Researcher: The target is a LuxR family transcriptional regulator from Trinickia, possibly just one domain of it.

Target sequence: MSNSNEPYRGVSFPPRDADIHVEMANEPPAAFTPLTDREFMVLDWLKEGKTNWEIAAILGISERTVKFHVANIRSKLSASSRSHAVALAYSHNLIKR

Starting nanobody, numbered sequentially along the chain: QVQLQESGGGLVQAGGSLRLSCAVSGSVSDLNRMDWYRQAPGKQRELVASLSESGRTLYADSVKGRFTITRDNAKNTVYLQMNSLKPEDTAVYYCHALQDDDGNEGIDIDYWGQGTQVTVSS

Folding the sequences together gives this model.
Amino acid sequence: MSNSNEPYRGVSFPPRDADIHVEMANEPPAAFTPLTDREFMVLDWLKEGKTNWEIAAILGISERTVKFHVANIRSKLSASSRSHAVALAYSHNLIKR
Amino acid sequence: QVQLQESGGGLVQAGGSLRLSCAVSGSVSDLNRMDWYRQAPGKQRELVASLSESGRTLYADSVKGRFTITRDNAKNTVYLQMNSLKPEDTAVYYCHALQDDDGNEGIDIDYWGQGTQVTVSS
Repeated sequence: MSNSNEPYRGVSFPPRDADIHVEMANEPPAAFTPLTDREFMVLDWLKEGKTNWEIAAILGISERTVKFHVANIRSKLSASSRSHAVALAYSHNLIKR
Repeated sequence: QVQLQESGGGLVQAGGSLRLSCAVSGSVSDLNRMDWYRQAPGKQRELVASLSESGRTLYADSVKGRFTITRDNAKNTVYLQMNSLKPEDTAVYYCHALQDDDGNEGIDIDYWGQGTQVTVSS
């Protein structure tokens, strides 16, 4: 079985060369980049198994905005999937309850 | 621009039914989601029902099985059918539309109707 059309084929985001601040690039990486308050809210619903559509409606934002937050969460946690992001969030005590 | 006009509110006995309408005019093809919210006296506004452009729905637990959100694309009208009404459903009901502003990160545009009063007497 092959996944030649798998999303994120080895990269989470496009290259970041366009507007990169050099000083940010030189900081030692934290174990995980801190999540924003909005990203935590999204993550809380991800752990409950809500779809992007459901999260969008619950939070009063667009589904595109939820997808943006999910992509950022996955990038910050170095997660290969939504399920992996939730597992990493638990293992690093980013979500409680 | 999008304009929303609610109608269909009123006084109804507990156990009764009402259908709210929200007429949508303007740039209606740009809307990503339609919602009904309600606000009871002394309470925060709460989501009641949502309908995506693709037809997916979400309901507050308190109204599941009693309320139904639908859309008539020919009339550009969104409905909230409210059955088995209870006194705790008494509130001002607001139609809401969401437009995701293509090309601007994190910017959503909200459109609100004026609200319509629903009063459920026991």

Modeller: Every structure and outcome here is a computed prediction, with no laboratory measurement behind it.

Researcher: The first round gives the binder lysine in place of Arg56 in CDR2 and arginine in place of Gly103 in CDR3. Is that a stronger or a weaker candidate?

Modeller: Weaker, the predictions suggest. Neither the starting design nor the variant settles into a reliable position on the target, so there are no contacts to explain why. The starting sequence remains the working design.

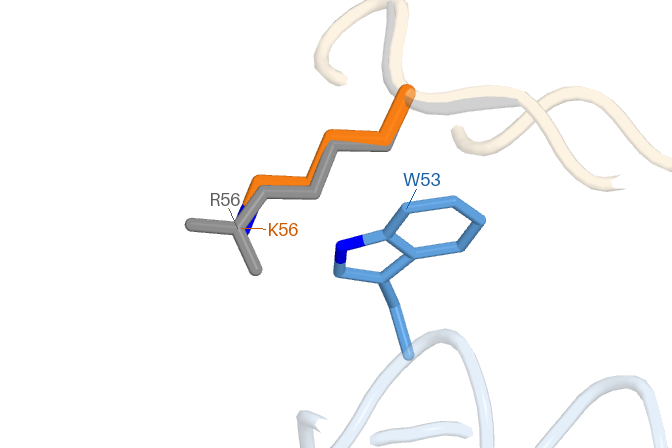
Lysine in place of binder Arg56 near target Trp53, with the old binder laid onto the new pose; close-ups show old side chains gray, new ones orange and target residues blue. The close-ups each come from a single predicted structure, whose polar contacts are dashed; some don't hold up in repeat predictions, and the text doesn't count them.

Researcher: How is the favourability of binding affected by glycine in place of Arg33 in CDR1, arginine in place of Leu51 in CDR2 and tyrosine in place of Asp108 in CDR3?

Modeller: It is predicted to go down. The binder's placement is still uncertain, so I can't trace the decline to any one mutation, and none is kept.

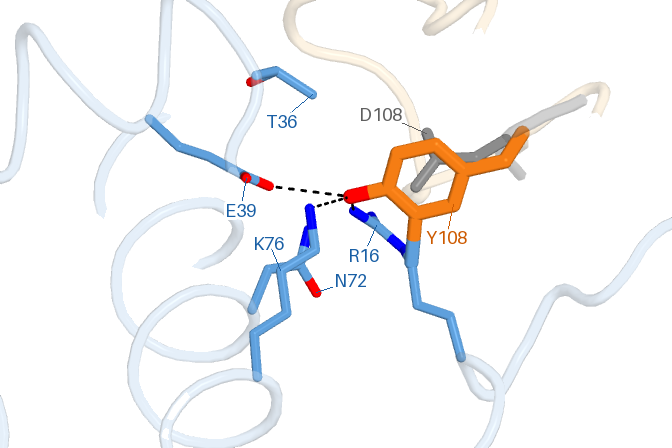
Tyrosine in place of binder Asp108, with target Arg16, Thr36, Glu39, Asn72 and Lys76, the old binder overlaid on the new pose.

Researcher: Take aspartate in place of Leu58 in CDR2 and isoleucine in place of Asp100 in CDR3. Stronger or weaker binding?

Modeller: Weaker, as modelled. One loop trades a hydrophobic side chain for a charge and the other does the reverse, but without a trustworthy pose neither can be judged. The working design stands.

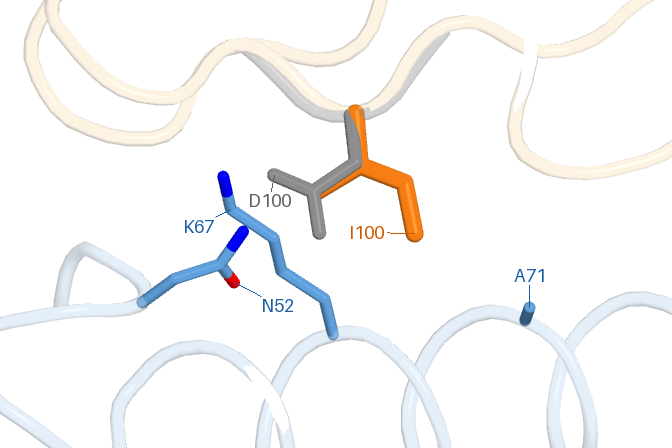
Isoleucine in place of binder Asp100, with target Asn52, Lys67 and Ala71, the old binder overlaid on the new pose.

Researcher: Would you expect histidine in place of Asp110, in CDR3, to destabilise the complex?

Modeller: No, the complex is predicted to be greatly stabilised, and a credible pose now appears. The binder's His110 only grazes target Gly60, which hardly accounts for so large a gain. Removing a negative charge from this very acidic loop may help it sit against the target, though that is an inference. This becomes the working design.

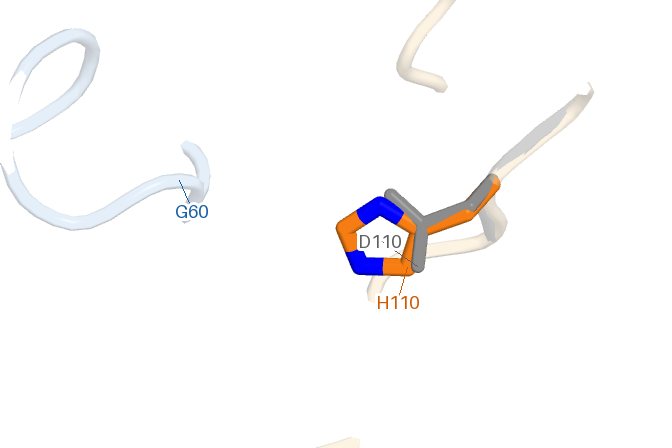
Histidine in place of binder Asp110, beside target Gly60.

Researcher: Is the binder improved by phenylalanine in place of Leu58 together with alanine in place of Asp100?

Modeller: It appears so from the predictions. Leu58 packed only against target Glu54, whereas Phe58 lies against Trp53, Glu54, Ala57 and Ile58 on a target helix. A broad aromatic ring plausibly suits that largely hydrophobic patch. Binder Thr57 also gains a backbone hydrogen bond to Trp53.

There are losses too. Asp100 rested on target Ser62 and Arg64, while Ala100 just brushes Ser62. Binder Arg33 leaves target Ala57, and binder Asp108 loses its packing on Ser62 and its hydrogen bond to Thr65. The ring is a tempting explanation, but the mutations came together, and both carry forward.

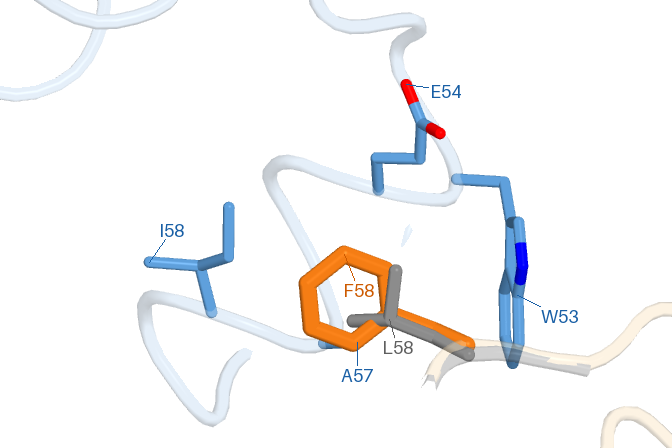
Phenylalanine in place of binder Leu58, with target Trp53, Glu54, Ala57 and Ile58.

Researcher: Would methionine in place of Leu51 and isoleucine in place of Leu98, in CDR3, make a stronger or a weaker candidate?

Modeller: A weaker one, by prediction. Position 51 barely reaches target Trp53 with either side chain, and position 98 packs against target Ile61 and Ser62 either way. Binder Arg33 even gains contact with Gly60, and Asp108 recovers its contacts with Ser62 and Thr65. The contacts don't explain the decline, and both leucines stay.

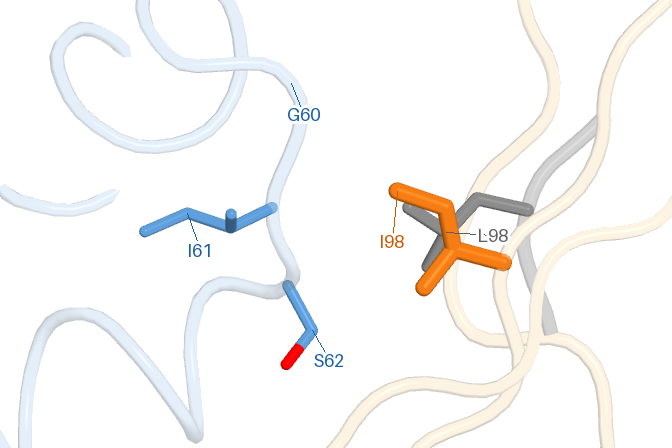
Isoleucine in place of binder Leu98, with target Gly60, Ile61 and Ser62.

Researcher: What happens to the favourability of binding with arginine in place of Ser52 in CDR2, leucine in place of Phe58 and isoleucine in place of Leu98?

Modeller: The computed favourability falls sharply, and the pose becomes unreliable. Binder Ser52 sat against target Trp53, where a long, charged arginine may not fit. Leucine also gives up the ring's breadth, although it supported a pose earlier, and Ile98 has now appeared in another setback. The blame can't be divided, and all are dropped.

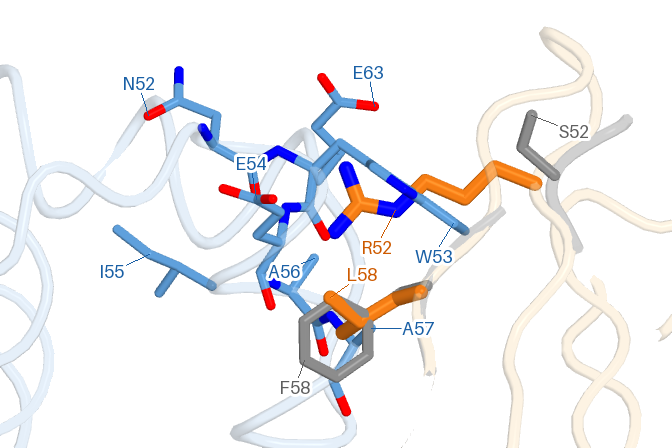
Leucine in place of binder Phe58 and arginine in place of Ser52, overlaid on the earlier pose, with target Asn52 through Ala57 and Glu63.

Researcher: Pick the word for binding with valine in place of Ile107, in CDR3: stronger or weaker?

Modeller: Neither; it is predicted to be about equal. Neither side chain makes steady contact with the target, so trimming a methyl group probably matters little. The working design keeps isoleucine.

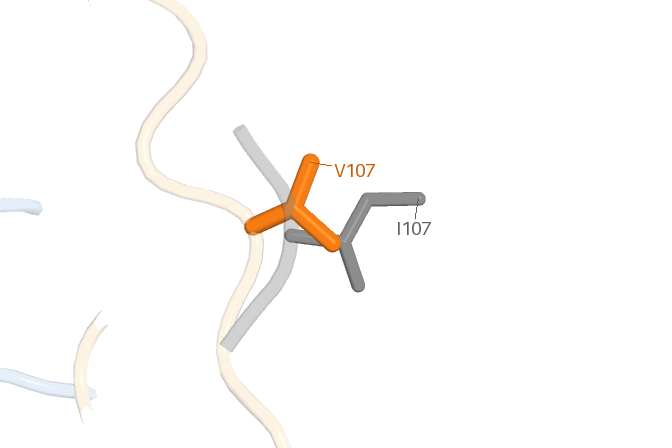
Valine in place of binder Ile107, the old binder overlaid on the new pose, with no target residue close enough to draw.

Researcher: Should proline in place of Glu105, also in CDR3, destabilise the complex?

Modeller: No, its predicted stability stays about the same. Glu105 formed a salt bridge with target Arg64, while proline's nonpolar ring packs against target Phe68. Binder Ala100 now meets Arg64, and Asp108 meets Ile61 and Ser62. The new packing may roughly offset the lost charge pair. The mutation isn't adopted in this round.

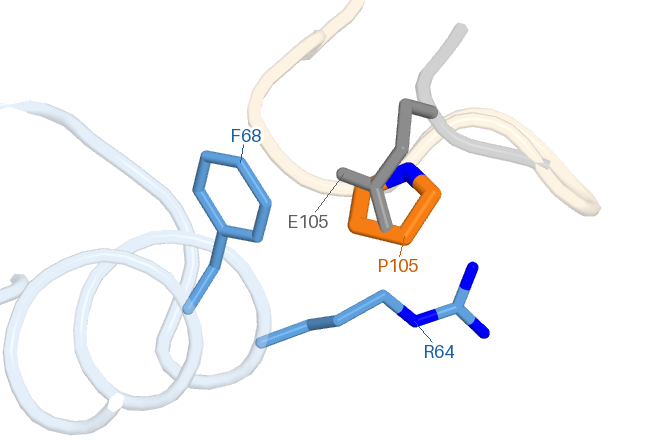
Proline in place of binder Glu105, with target Arg64 and Phe68.

Researcher: Does glutamate in place of Phe58, with serine in place of Gly106 in CDR3, improve the binder?

Modeller: It appears not; predicted binding is much worse, with no dependable pose. Gly106 had no steady contact, but Phe58 covered the patch around target Trp53. Glutamate would put a negative charge on that surface, next to the target's own Glu54. That is the likelier cause, though losing glycine's flexibility could contribute. Neither is kept.

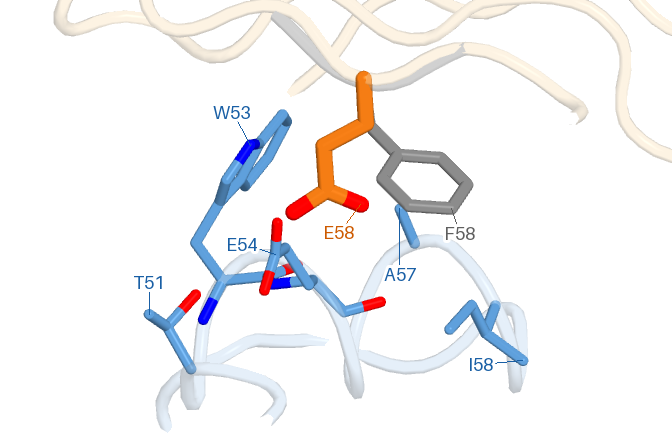
Glutamate in place of binder Phe58, overlaid on the earlier pose, with target Thr51, Trp53, Glu54, Ala57 and Ile58.

Researcher: Next come aspartate in place of Asn32 and lysine in place of Arg33, both in CDR1, plus proline in place of Glu105. A stronger or a weaker candidate?

Modeller: Stronger, the predictions say. Position 32 makes no steady contact before or after. Arg33 packed against target Trp53 and hydrogen-bonded to the backbone of Ile61; Lys33 gives up that bond and lies along Trp53 and Ala57. Pro105 again trades the Arg64 salt bridge for Phe68, but this time binder Asp102 pairs with Arg64. Binder Ala100 also packs against Arg64, and Asp108 against Ser62.

Proline alone was neutral, so the gain seems to need one or both CDR1 mutations, perhaps in combination with it. All three enter the working design.

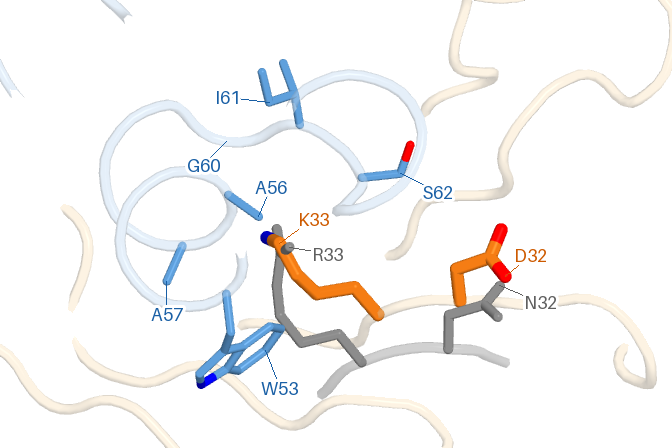
Lysine in place of binder Arg33 and aspartate in place of Asn32, with target Trp53, Ala56, Ala57, Gly60, Ile61 and Ser62.

Researcher: How does favourability respond to glycine in place of Ser50 in CDR2 and serine in place of Asp108?

Modeller: It drops steeply in the predictions, and the pose is no longer credible. Binder Ser50 packed against target Trp53, and glycine has no side chain to offer. Asp108 hydrogen-bonded to the backbone and side chain of target Ser62 and to Thr65, a network that a shorter, uncharged serine probably can't reproduce. Either loss could matter, and both are discarded.

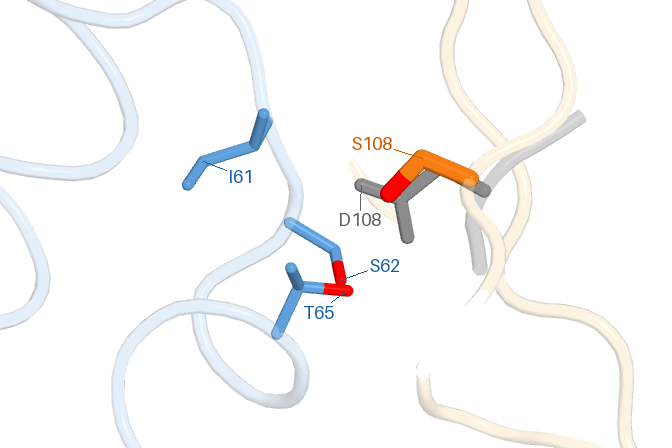
Serine in place of binder Asp108, overlaid on the earlier pose, with target Ile61, Ser62 and Thr65.

Researcher: And lysine in place of Arg56, this time alone: stronger or weaker?

Modeller: Neither; modelled binding is about equal. Both side chains pack against target Trp53 and form a salt bridge with Glu63, suggesting that either long, positive residue serves. Arginine stays.

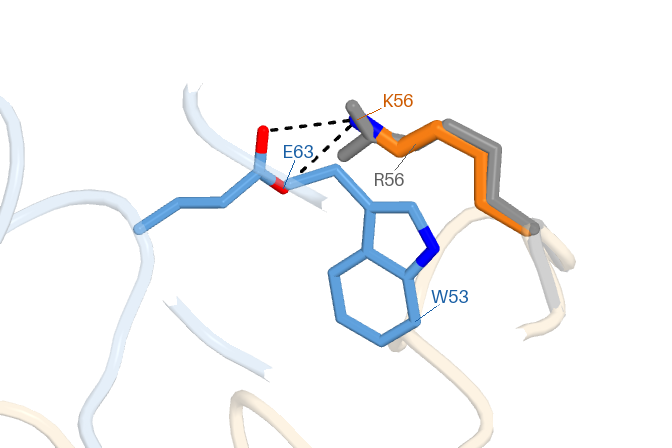
Lysine in place of binder Arg56, with target Trp53 and Glu63, the old binder overlaid on the new pose.

Researcher: Would you expect proline in place of Phe58 and glutamate in place of Asp108 to destabilise the complex?

Modeller: Yes, it is predicted to be severely destabilised, with no reliable placement. Proline lacks the aromatic surface that covered the target helix and may distort the binder's backbone. Glutamate keeps the charge, but its extra length could misalign the hydrogen bonds to target Ser62 and Thr65. The effects can't be separated, and the working design is unchanged.

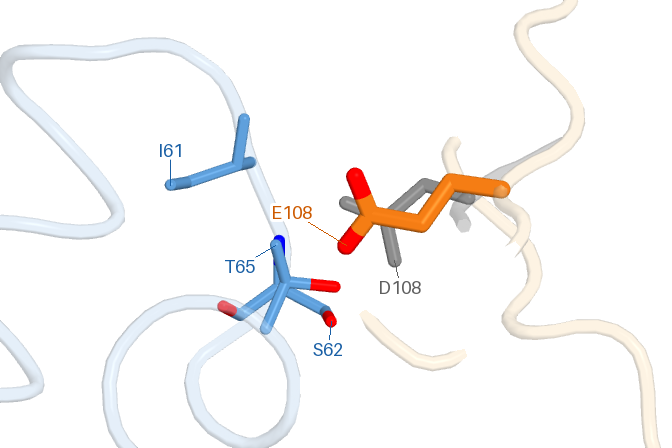
Glutamate in place of binder Asp108, overlaid on the earlier pose, with target Ile61, Ser62 and Thr65.

Researcher: Is the binder improved by arginine in place of Leu51 and aspartate in place of Gly106?

Modeller: It appears not; predicted binding worsens. Position 51 still only skims target Trp53. Gly106 brushed target Thr65 and Phe68, whereas Asp106 packs against Phe68. Binder Pro105 gains a backbone hydrogen bond to Thr65, and Asp108 reaches Ile61. Those additions don't explain a decline, though a carboxylate is a poor partner for an aromatic face, and Leu51 may support the binder's own fold. Neither mutation is retained.

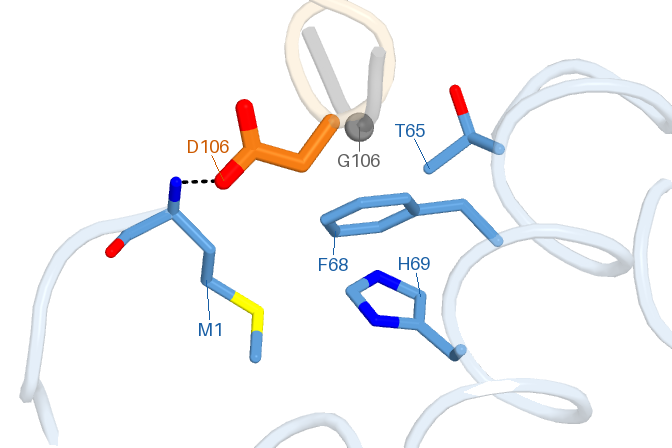
Aspartate in place of binder Gly106, with target Met1, Thr65, Phe68 and His69.

Researcher: Consider lysine in place of Phe58, valine in place of Pro105 and serine in place of Ile107. A stronger or a weaker candidate?

Modeller: Far weaker, by prediction, and without a convincing pose. Lysine might seem to complement target Glu54, but it probably can't replace the ring's packing on Trp53, Ala57 and Ile58. Valine removes the rigid proline that met target Phe68, while Ile107 only grazed Thr65. I suspect position 58 most, without proof. None carries forward.

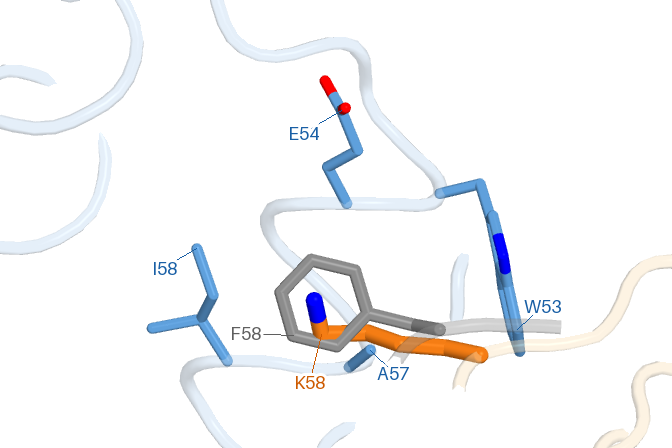
Lysine in place of binder Phe58, with target Trp53, Glu54, Ala57 and Ile58.

Researcher: How is favourability affected by glutamate in place of Ala100 and threonine in place of Ile107?

Modeller: It is predicted to go down a long way. Ala100 packed against target Arg64; Glu100 packs against Ser62 and Arg64 and adds a salt bridge to the latter. Position 107 just brushes target Thr65 either way. These contacts don't account for the drop. Perhaps extra charge is costly in an acidic loop whose Asp102 already pairs with Arg64, or threonine unsettles the loop. Both are left out.

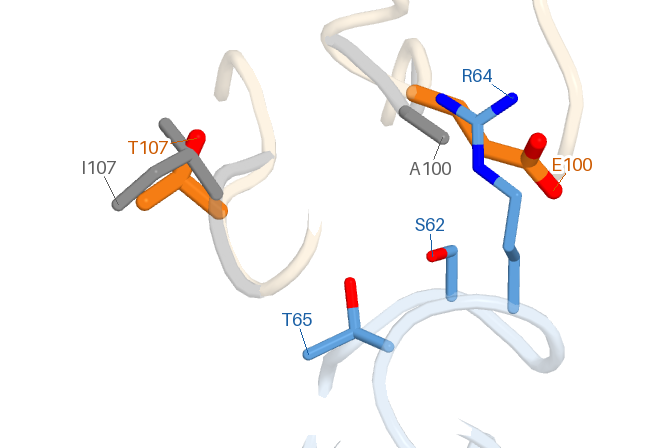
Glutamate in place of binder Ala100 and threonine in place of Ile107, with target Ser62, Arg64 and Thr65.

Researcher: Which design is best overall?

Modeller: The one carrying Asp32, Lys33, Phe58, Ala100, Pro105 and His110. It is predicted to bind far better than the start, with moderate confidence in its interface.

Final sequence: QVQLQESGGGLVQAGGSLRLSCAVSGSVSDLDKMDWYRQAPGKQRELVASLSESGRTFYADSVKGRFTITRDNAKNTVYLQMNSLKPEDTAVYYCHALQADDGNPGIDIHYWGQGTQVTVSS

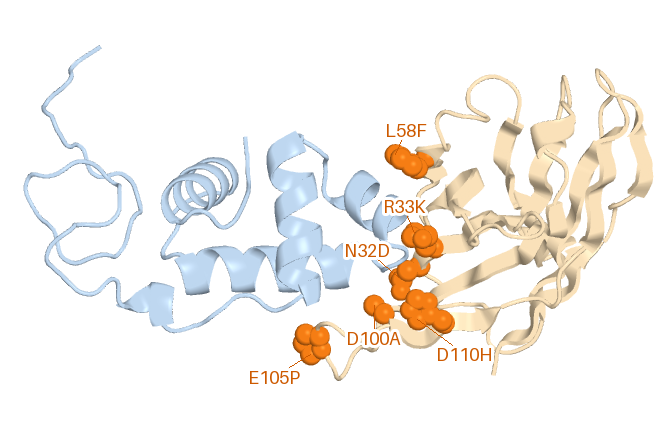
The whole final complex, with the target pale blue, the binder pale orange and side chains that differ from the start as orange spheres.

Researcher: What does this target want from a binder?

Modeller: The predictions favour covering the helical patch around target Trp53 and Ala57, with an aromatic ring at binder position 58. Binder Lys33 lies along both residues, framework Leu47 meets Ala57, and the small Ser50 and Ser52 sit against Trp53, which also hydrogen-bonds to the backbone of Thr57. Position 56 suits arginine or lysine, to pair with target Glu63.

In CDR3, they favour Leu98 against target Ile61 and Ser62, Asp108 for hydrogen bonds to Ser62 and Thr65, and Pro105 against Phe68. Target Arg64 is served by a small Ala100 and an acidic Asp102. Histidine in place of Asp110 is the one gain isolated to a single mutation, despite making little contact.

They disfavour charge or proline at binder position 58, replacing Asp108 or Leu51, and adding acidic residues to CDR3, although each of those warnings comes from combined mutations. An extra contact, even a salt bridge, is no guarantee of better predicted binding.